# Nanobody variants against ribosomal protein uS19c

The target is small ribosomal subunit protein uS19c from green plants (Viridiplantae).

Target sequence: MARSLKKNPFVGNHLLKKINKLNTKGEKEIIVTWSRASTIIPTMIGHTIAVHNGKDHLPVYITDRMVGHKLGEFAPTRNFRGHVKNDNRSRR

Starting nanobody, numbered sequentially along the chain: EVQLVESGGGLVQAGGSLRLSCAASGFTFSDSPMGWYRQAPGKQRVVVASIFPDDVTWYSNSVKGRFTISRDNAKNTVYLQMNSLKPEDTAVYYCAKILGPRVPFTGDGDAYWGQGTQVTVSS

Predicted starting complex, target first:
């Protein structure tokens, strides 16, 4: 019987440690992370996580409806729209 | 209907201070992420500060240490205290109610906007 991957979500170790420390202290502060691949888990709800998008760390406020999604889904790079006029097809 | 009304803009000499206010209505204020954006002439509107539930704050590098965002949930008002103003801070400043879980970097994201208040910093 195969295990569900949803039962073991990936969360970057440094991110998980920061979340757990803040929850234990009852404190809220901006959490800076590069871990775009981390899955949002219930212990993150109510935290604000600044997620790297290739250029900047942008703040993301975590709500219960985001659980199960990856952090990177909420920090898109936006390079796609800004570079269409460079005409990549003509250079290729 | 969401309404955001900015006030407190004006003309100030470099090194001076201004306090912007944004009166909000039409939504549950205390649980809503709010932000201040600015648009200089010929430039995109960009975020300068954001405030989240539990009064967690974020600042862009260009204003960190000089600007302070705050809010008063009893008055449904968000503030931007701007100190040590520079001519580069000249812009129209907009209050925003951020709709999604992320704060858009530019003003083309999901948000409600006020009409803006002009800040002009003379050298």
């Amino acid at each position: 019987m195969a295990r569900s991957l949803k039962k073991n979500p990936f969360v970057g170790n440094h991110l998980l440690k920061k979340i757990n420390k803040l929850n234990t202290k009852g404190e809220k502060e901006i959490i800076v992370t590069w871990s775009r691949a981390s899955t949002i888990i219930p212990t993150m709800i109510g935290h604000t996580i600044a997620v790297h998008n290739g250029k900047d760390h942008l703040p993301v406020y975590i709500t219960d409806r985001m659980v199960g999604h990856k952090l990177g889904e909420f920090a898109p790079t936006r390079n796609f729209r800004g570079h269409v006029k460079n005409d990549n097809r003509s250079r290729r | 209907e969401v309404q955001l009304v900015e006030s407190g803009g004006g003309l100030v000499q470099a090194g001076g201070s201004l306090r912007l206010s944004c009166a909000a209505s039409g939504f549950t204020f205390s649980d809503s992420p709010m932000g201040w954006y600015r648009q200089a002439p010929g430039k995109q509107r960009v975020v300068v500060a954001s405030i989240f539930p539990d009064d967690v704050t974020w600042y862009s590098n260009s204003v960190k240490g000089r600007f302070t965002i705050s809010r008063d949930n009893a008055k449904n008002t968000v503030y931007l205290q701007m100190n040590s103003l520079k001519p580069e801070d000249t812009a129209v400043y907009y209050c925003a109610k951020i709709l999604g879980p992320r704060v858009p970097f530019t003003g083309d994201g999901d948000a409600y906007w006020g009409q803006g208040t002009q800040v002009t910093v003379s050298s």

All structures and binding outcomes here are computed predictions, and none comes from an experiment.

## Round 1: F105T

Q: What happens when F105, in the binder's CDR3 loop, becomes threonine?

A: Predicted affinity falls, and the starting design stays. F105 rests against target L58, while the variant has no reliable modelled position on the target. In this setting, small, polar threonine probably cannot replace the ring's hydrophobic contact.

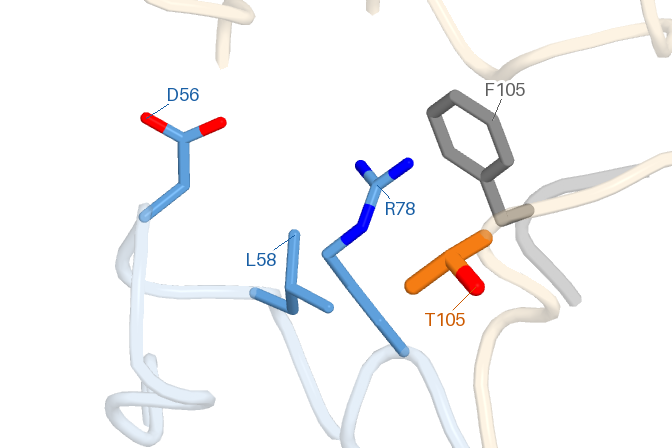
F105T, with the old side chain in gray, the new one in orange, and target D56, L58 and R78 in blue. The close-ups each come from a single predicted structure, whose polar contacts are dashed; the text counts only contacts that most of the models share.

## Round 2: P101N, R102Y and F105L

Q: How do the CDR3 replacements P101N, R102Y and F105L fare together?

A: They are predicted to be strongly deleterious and are dropped. Binder P101 forms a backbone hydrogen bond with target Y61 and touches M66 and F74. Binder R102 lies against target F74 and P76, and F105 against target L58. The variant cannot be placed with confidence, and no single replacement can be blamed.

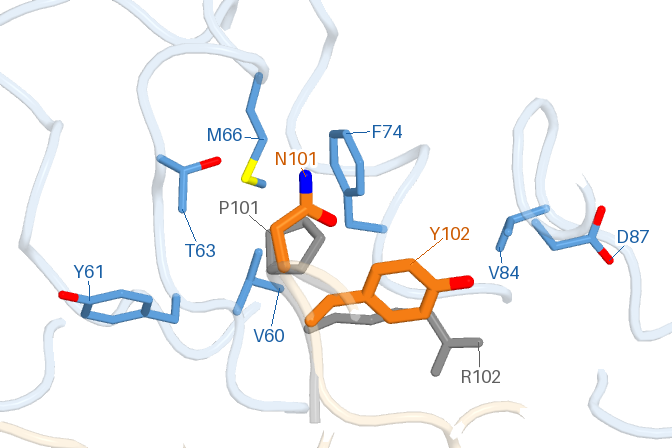
R102Y and P101N, with target residues including V60, Y61, M66 and F74.

## Round 3: P33I

Q: What does P33I do in the binder's CDR1?

A: The modelled interaction gets stronger, making this the best design so far. Proline only grazes target Y61, whereas isoleucine packs against it, and the binder shifts on the target. The branched hydrophobic side chain likely covers the tyrosine ring more fully.

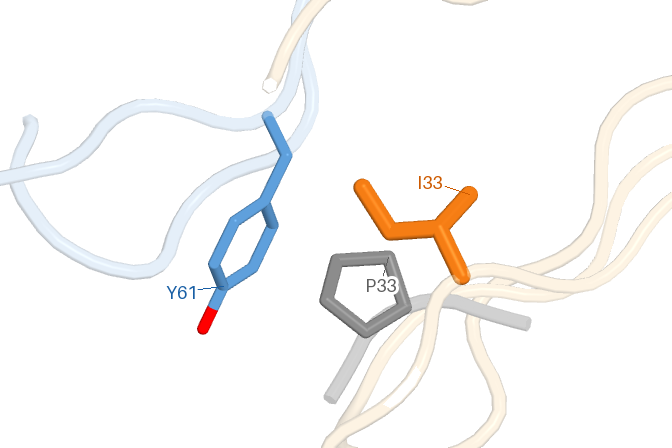
P33I beside target Y61.

## Round 4: I33W, F52H and D54E

Q: What if I33W in CDR1 is combined with F52H and D54E in CDR2?

A: The variant is predicted to bind far worse and is set aside. Beforehand, binder I33 touches target Y61, F52 spans target T48, P59 and Y61, and D54 forms a salt bridge with target K28. Afterwards, no dependable binding arrangement emerges. Tryptophan's bulk, histidine's polarity or glutamate's extra length could each contribute.

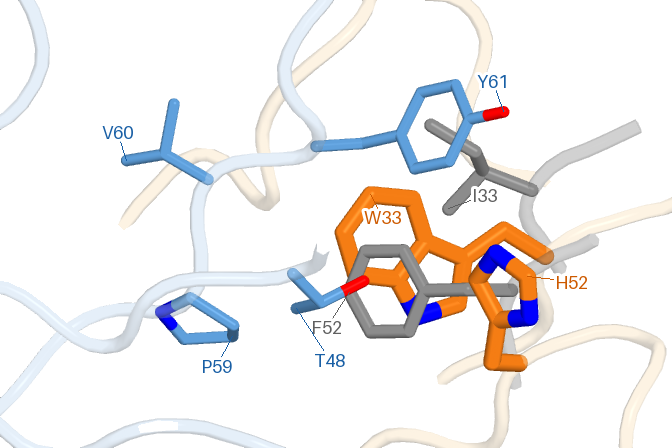
F52H and I33W, with target T48, P59, V60 and Y61.

## Round 5: W58Y

Q: How does W58Y, an exchange of aromatic side chains in CDR2, turn out?

A: Predicted affinity falls sharply, so W58 remains. The tryptophan lies against target I30 and P59 and hydrogen bonds to the backbone of target H57. The variant's placement is uncertain, but tyrosine's single ring and differently positioned hydrogen bond donor may be unable to do both jobs.

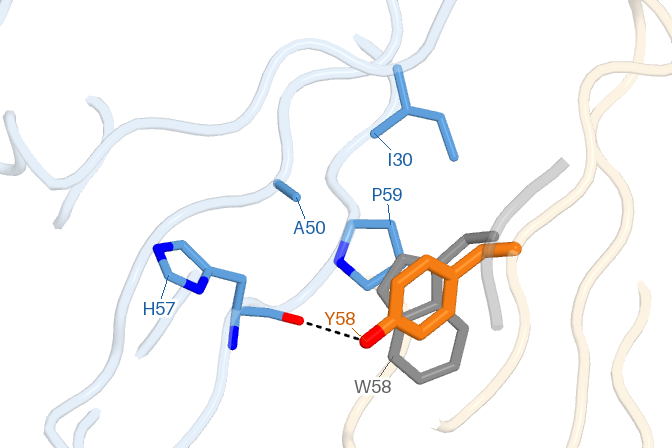
W58Y, with target I30, A50, H57 and P59.

## Round 6: P101F

Q: What comes of putting an aromatic ring into CDR3 with P101F?

A: The replacement is computed to be highly unfavorable and is not kept. Binder P101 sits against target M66 while its backbone bonds to target Y61. With phenylalanine, the complex has no trustworthy geometry. Proline's rigidity may hold the loop in a shape that suits this target strand.

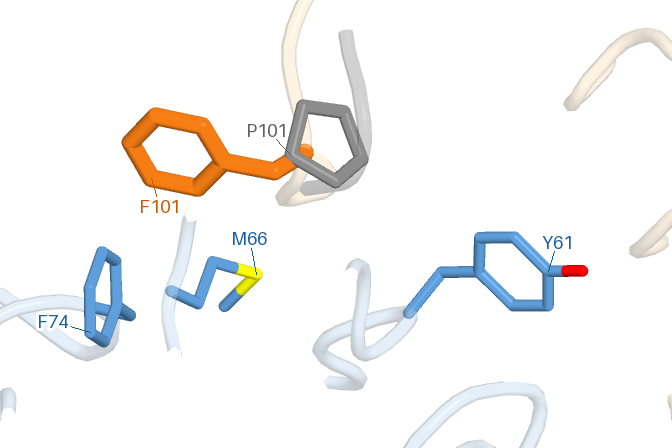
P101F, with target Y61, M66 and F74.

## Round 7: W58M

Q: What is the effect of a flexible hydrophobic chain in CDR2, through W58M?

A: The modelled interaction gets much weaker, and tryptophan stays. The variant's contacts cannot be read reliably. Methionine lacks both the broad ring that meets target I30 and P59 and a side-chain donor for the H57 backbone, suggesting that hydrophobicity alone is insufficient.

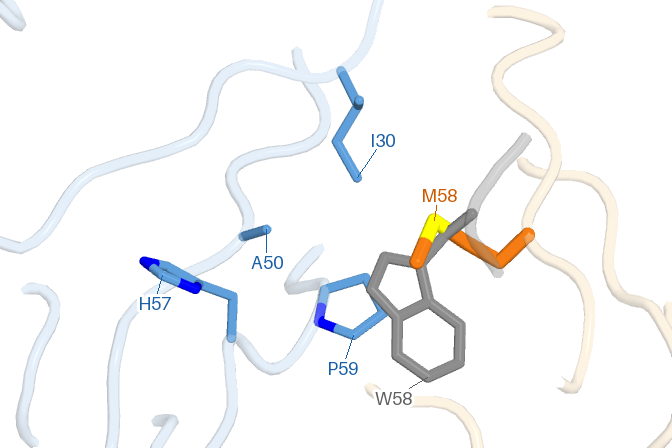
W58M near target I30, A50, H57 and P59.

## Round 8: P101I

Q: How does the binder respond to P101I in CDR3?

A: It is predicted to bind far worse, so proline is retained. Isoleucine could in principle pack against target M66 as proline does, yet no convincing complex results. As with phenylalanine, freeing the backbone may disturb its pairing with target Y61.

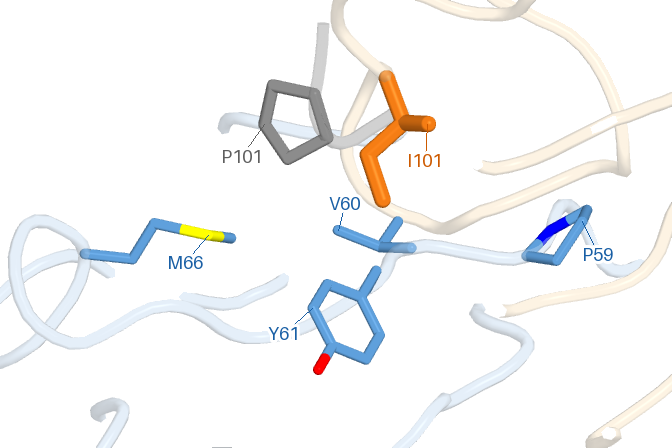
P101I laid onto the earlier design's pose, with target P59, V60, Y61 and M66.

## Round 9: F105E

Q: What happens when F105E puts a negative charge into CDR3?

A: Predicted affinity drops steeply, and the replacement is rejected. In the best design so far, F105 contacts target L58 and R78, while the variant has no well-defined placement. Glutamate is probably a poor substitute for a ring that is packed against leucine.

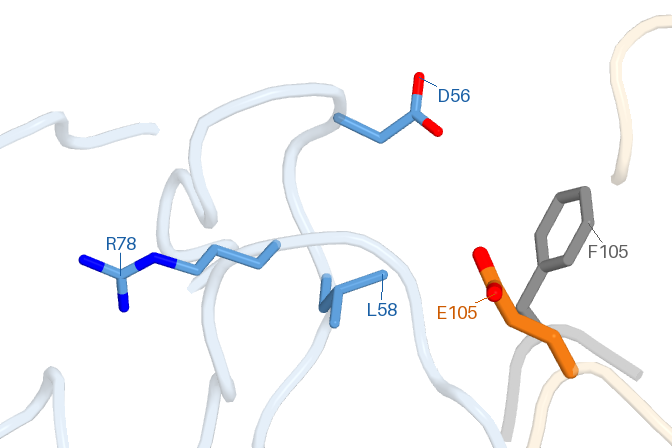
F105E, with target D56, L58 and R78.

## Round 10: T57A, P104K and G109E

Q: What follows from T57A in CDR2 together with P104K and G109E in CDR3?

A: The combination is predicted to be beneficial, and all three replacements carry forward. Binder position 57 only brushes target I30 before and after, and positions 104 and 109 make no lasting target contact in either design. The binder shifts, and its F105 no longer packs against target L58. These contacts do not explain the gain. Removing a proline and a glycine may reshape CDR3, but no one replacement can be credited.

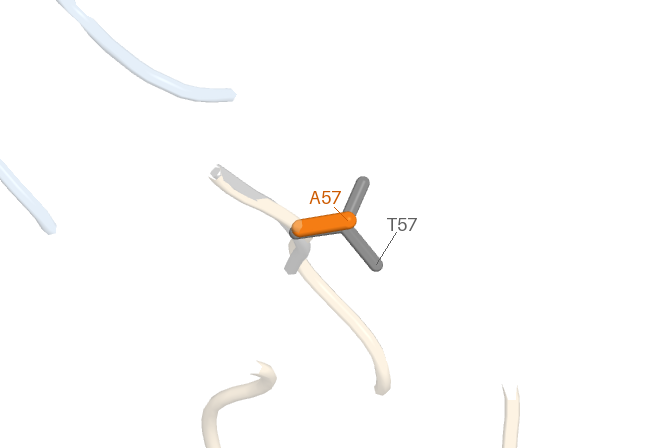
T57A, with no target residue close enough to be drawn.

## Round 11: W58I

Q: How does a branched aliphatic side chain fare in CDR2, with W58I?

A: It is computed to be very unfavorable and is discarded. Binder W58 now touches target L58 as well as I30 and P59, and still bonds to the H57 backbone. The variant cannot be positioned reliably. Isoleucine is probably too small for this patch, and its side chain cannot hydrogen bond.

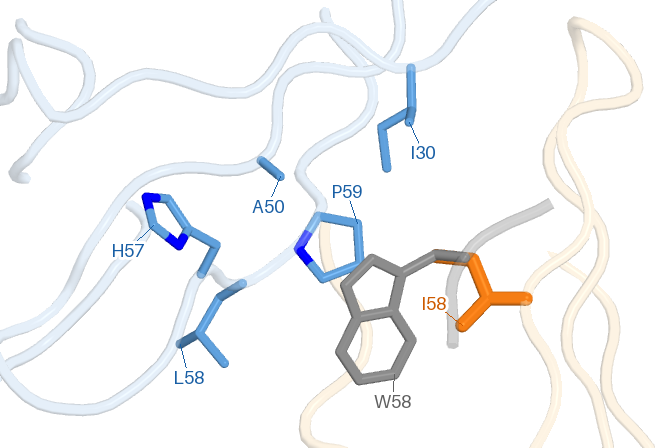
W58I, with target I30, A50, H57, L58 and P59.

## Round 12: I33L

Q: What does I33L, a swap between isomers in CDR1, do?

A: The modelled interaction weakens greatly, so I33 stays. Isoleucine rests on target Y61, whereas the leucine variant yields no credible arrangement. With proline also predicted to be poorer here, the fit may depend on branching close to the backbone, though the contacts do not explain so large a loss.

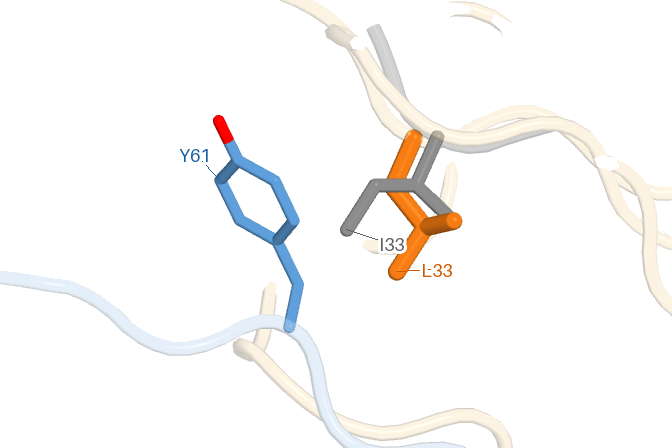
I33L beside target Y61.

## Round 13: F105E

Q: What does F105E do in a CDR3 that now carries K104 and E109?

A: Predicted affinity rises, and this becomes the best design so far. By now binder F105 only skims target L58, so there is probably little packing to lose, unlike in round 9. The binder shifts again, and E105 ends up near target D56. Two negative charges should repel, so the contacts leave the gain itself unexplained.

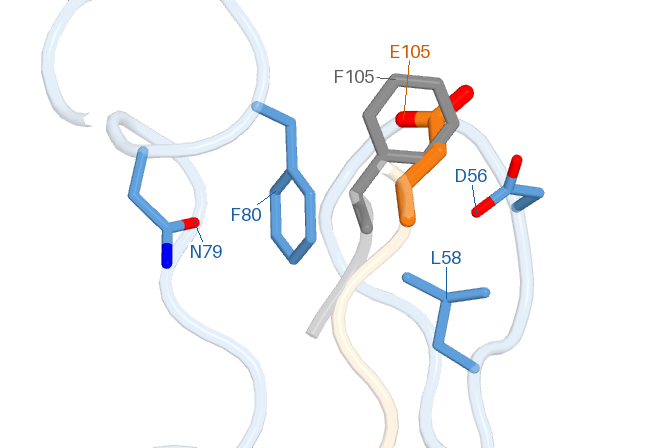
F105E, with target D56, L58, N79 and F80.

## Round 14: D54E, V103W and K104I

Q: How does D54E in CDR2 combine with V103W and K104I in CDR3?

A: The set is predicted to be severely deleterious, and none of it is kept. Binder D54 pairs with target K28, V103 packs against target P59 and shares a backbone hydrogen bond with it, and K104 has no stable partner. The variant's geometry is unresolved. Tryptophan might crowd the backbone pairing, or glutamate might misalign the salt bridge, but the effects cannot be separated.

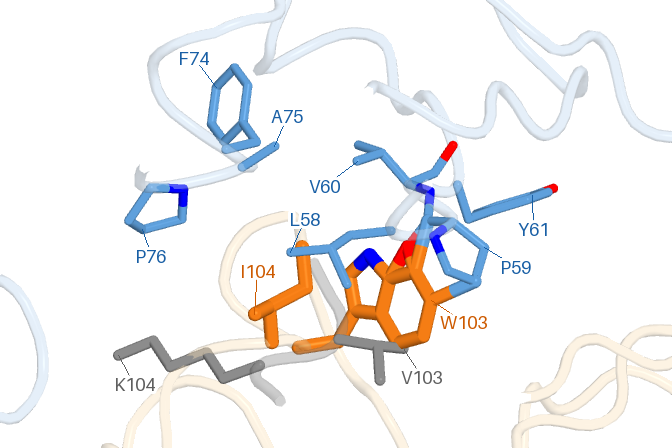
V103W and K104I, with target residues including L58, P59, Y61 and F74.

## Round 15: V56T

Q: What happens when V56T trades a methyl group for a hydroxyl in CDR2?

A: The design is predicted to bind much worse, so valine remains. V56 touches target K28, E29 and I30, while threonine keeps only the first two. Binder D54 also loses its salt bridge to target K28, although P101 gains contact with target F74. A fully nonpolar side chain here seems to seat CDR2 against target I30 and support the neighboring charge pair.

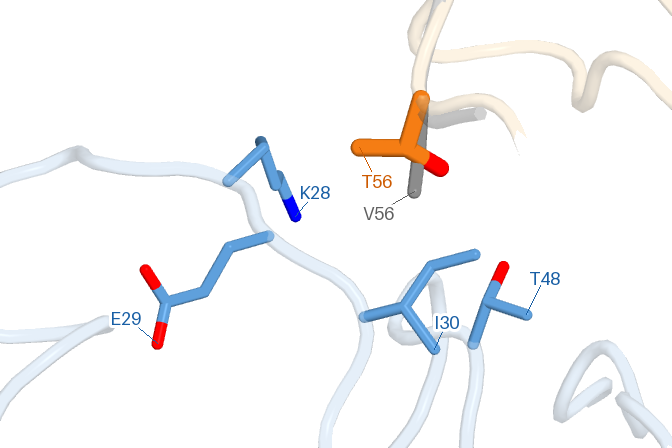
V56T, with target K28, E29, I30 and T48.

## Round 16: W58I

Q: What does W58I do in CDR2 now that the binder carries E105?

A: Predicted affinity again falls sharply, and W58 is retained. Tryptophan still covers target I30, L58 and P59 and bonds to the H57 backbone, while the variant finds no clear position. The preference for tryptophan appears to survive the change in CDR3.

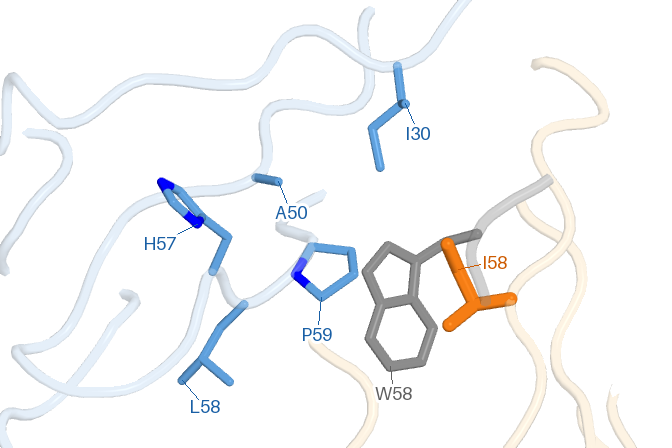
W58I near target I30, A50, H57, L58 and P59.

## Round 17: P101W

Q: What results from bringing the largest side chain into CDR3 with P101W?

A: The replacement is computed to be strongly unfavorable, and proline stays. Tryptophan preserves the backbone bond to target Y61 and the contact with M66, and adds target V60 and F74. Meanwhile, binder R102 loses its contact with target F74, and E105 is no longer near target D56. Displacing R102 may be costly, but lost proline rigidity is an explanation that would also fit phenylalanine and isoleucine.

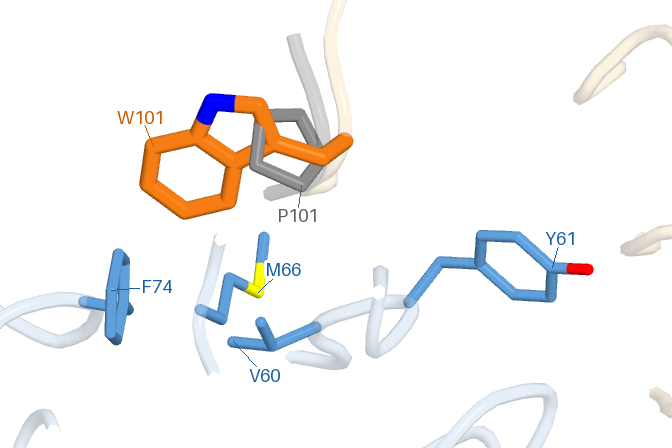
P101W, with target V60, Y61, M66 and F74.

## Round 18: F52S, A57R and E109A

Q: How do F52S and A57R in CDR2 fare alongside E109A in CDR3?

A: The modelled interaction gets weaker, and the replacements are dropped. Binder F52 covers target T48, P59 and Y61, whereas serine reaches only Y61. Position 57 still just grazes target I30, and 109 still has no steady contact. Binder D54 gains a hydrogen bond to target Y61 and V56 gains contact with target T48, but R102 loses target V60. Lost aromatic packing is a plausible cause, though F52S is not tested alone.

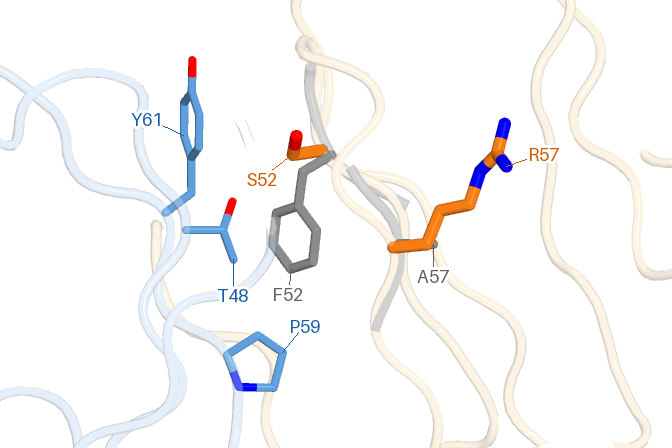
F52S and A57R, with target T48, P59 and Y61.

## The overall best: P33I, T57A, P104K, F105E and G109E

The design from round 13 is predicted to bind far better than the start, with moderate confidence in its modelled interface.

Final sequence: EVQLVESGGGLVQAGGSLRLSCAASGFTFSDSIMGWYRQAPGKQRVVVASIFPDDVAWYSNSVKGRFTISRDNAKNTVYLQMNSLKPEDTAVYYCAKILGPRVKETGDEDAYWGQGTQVTVSS

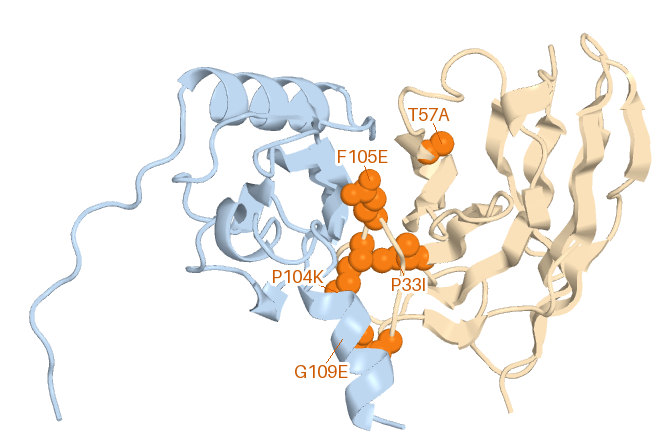
The whole final complex, with the target in pale blue, the binder in pale orange and the side chains that differ from the start as orange spheres.

## What this target wants from a binder

The predictions favor closely fitted hydrophobic contacts around target I30 and the strand from H57 to Y61. On the binder, that means isoleucine at 33, valine at 56, probably phenylalanine at 52, and tryptophan at 58 for both packing and a hydrogen bond. Binder D54 adds a salt bridge to target K28, and framework Q44 a hydrogen bond to target K85, though neither is tested alone.

In CDR3, the favored design pairs the backbones of P101 and V103 with target Y61 and P59, and lays R102 across target V60, F74 and P76.

The predictions argue against replacing binder W58 or P101, and against assuming that near matches such as I33L and V56T are safe. There is more room for change at binder positions 57, 104 and 109, which make little contact. Position 105 depends on its surroundings: phenylalanine is favored while it packs against target L58, and glutamate in the design where that packing has already gone.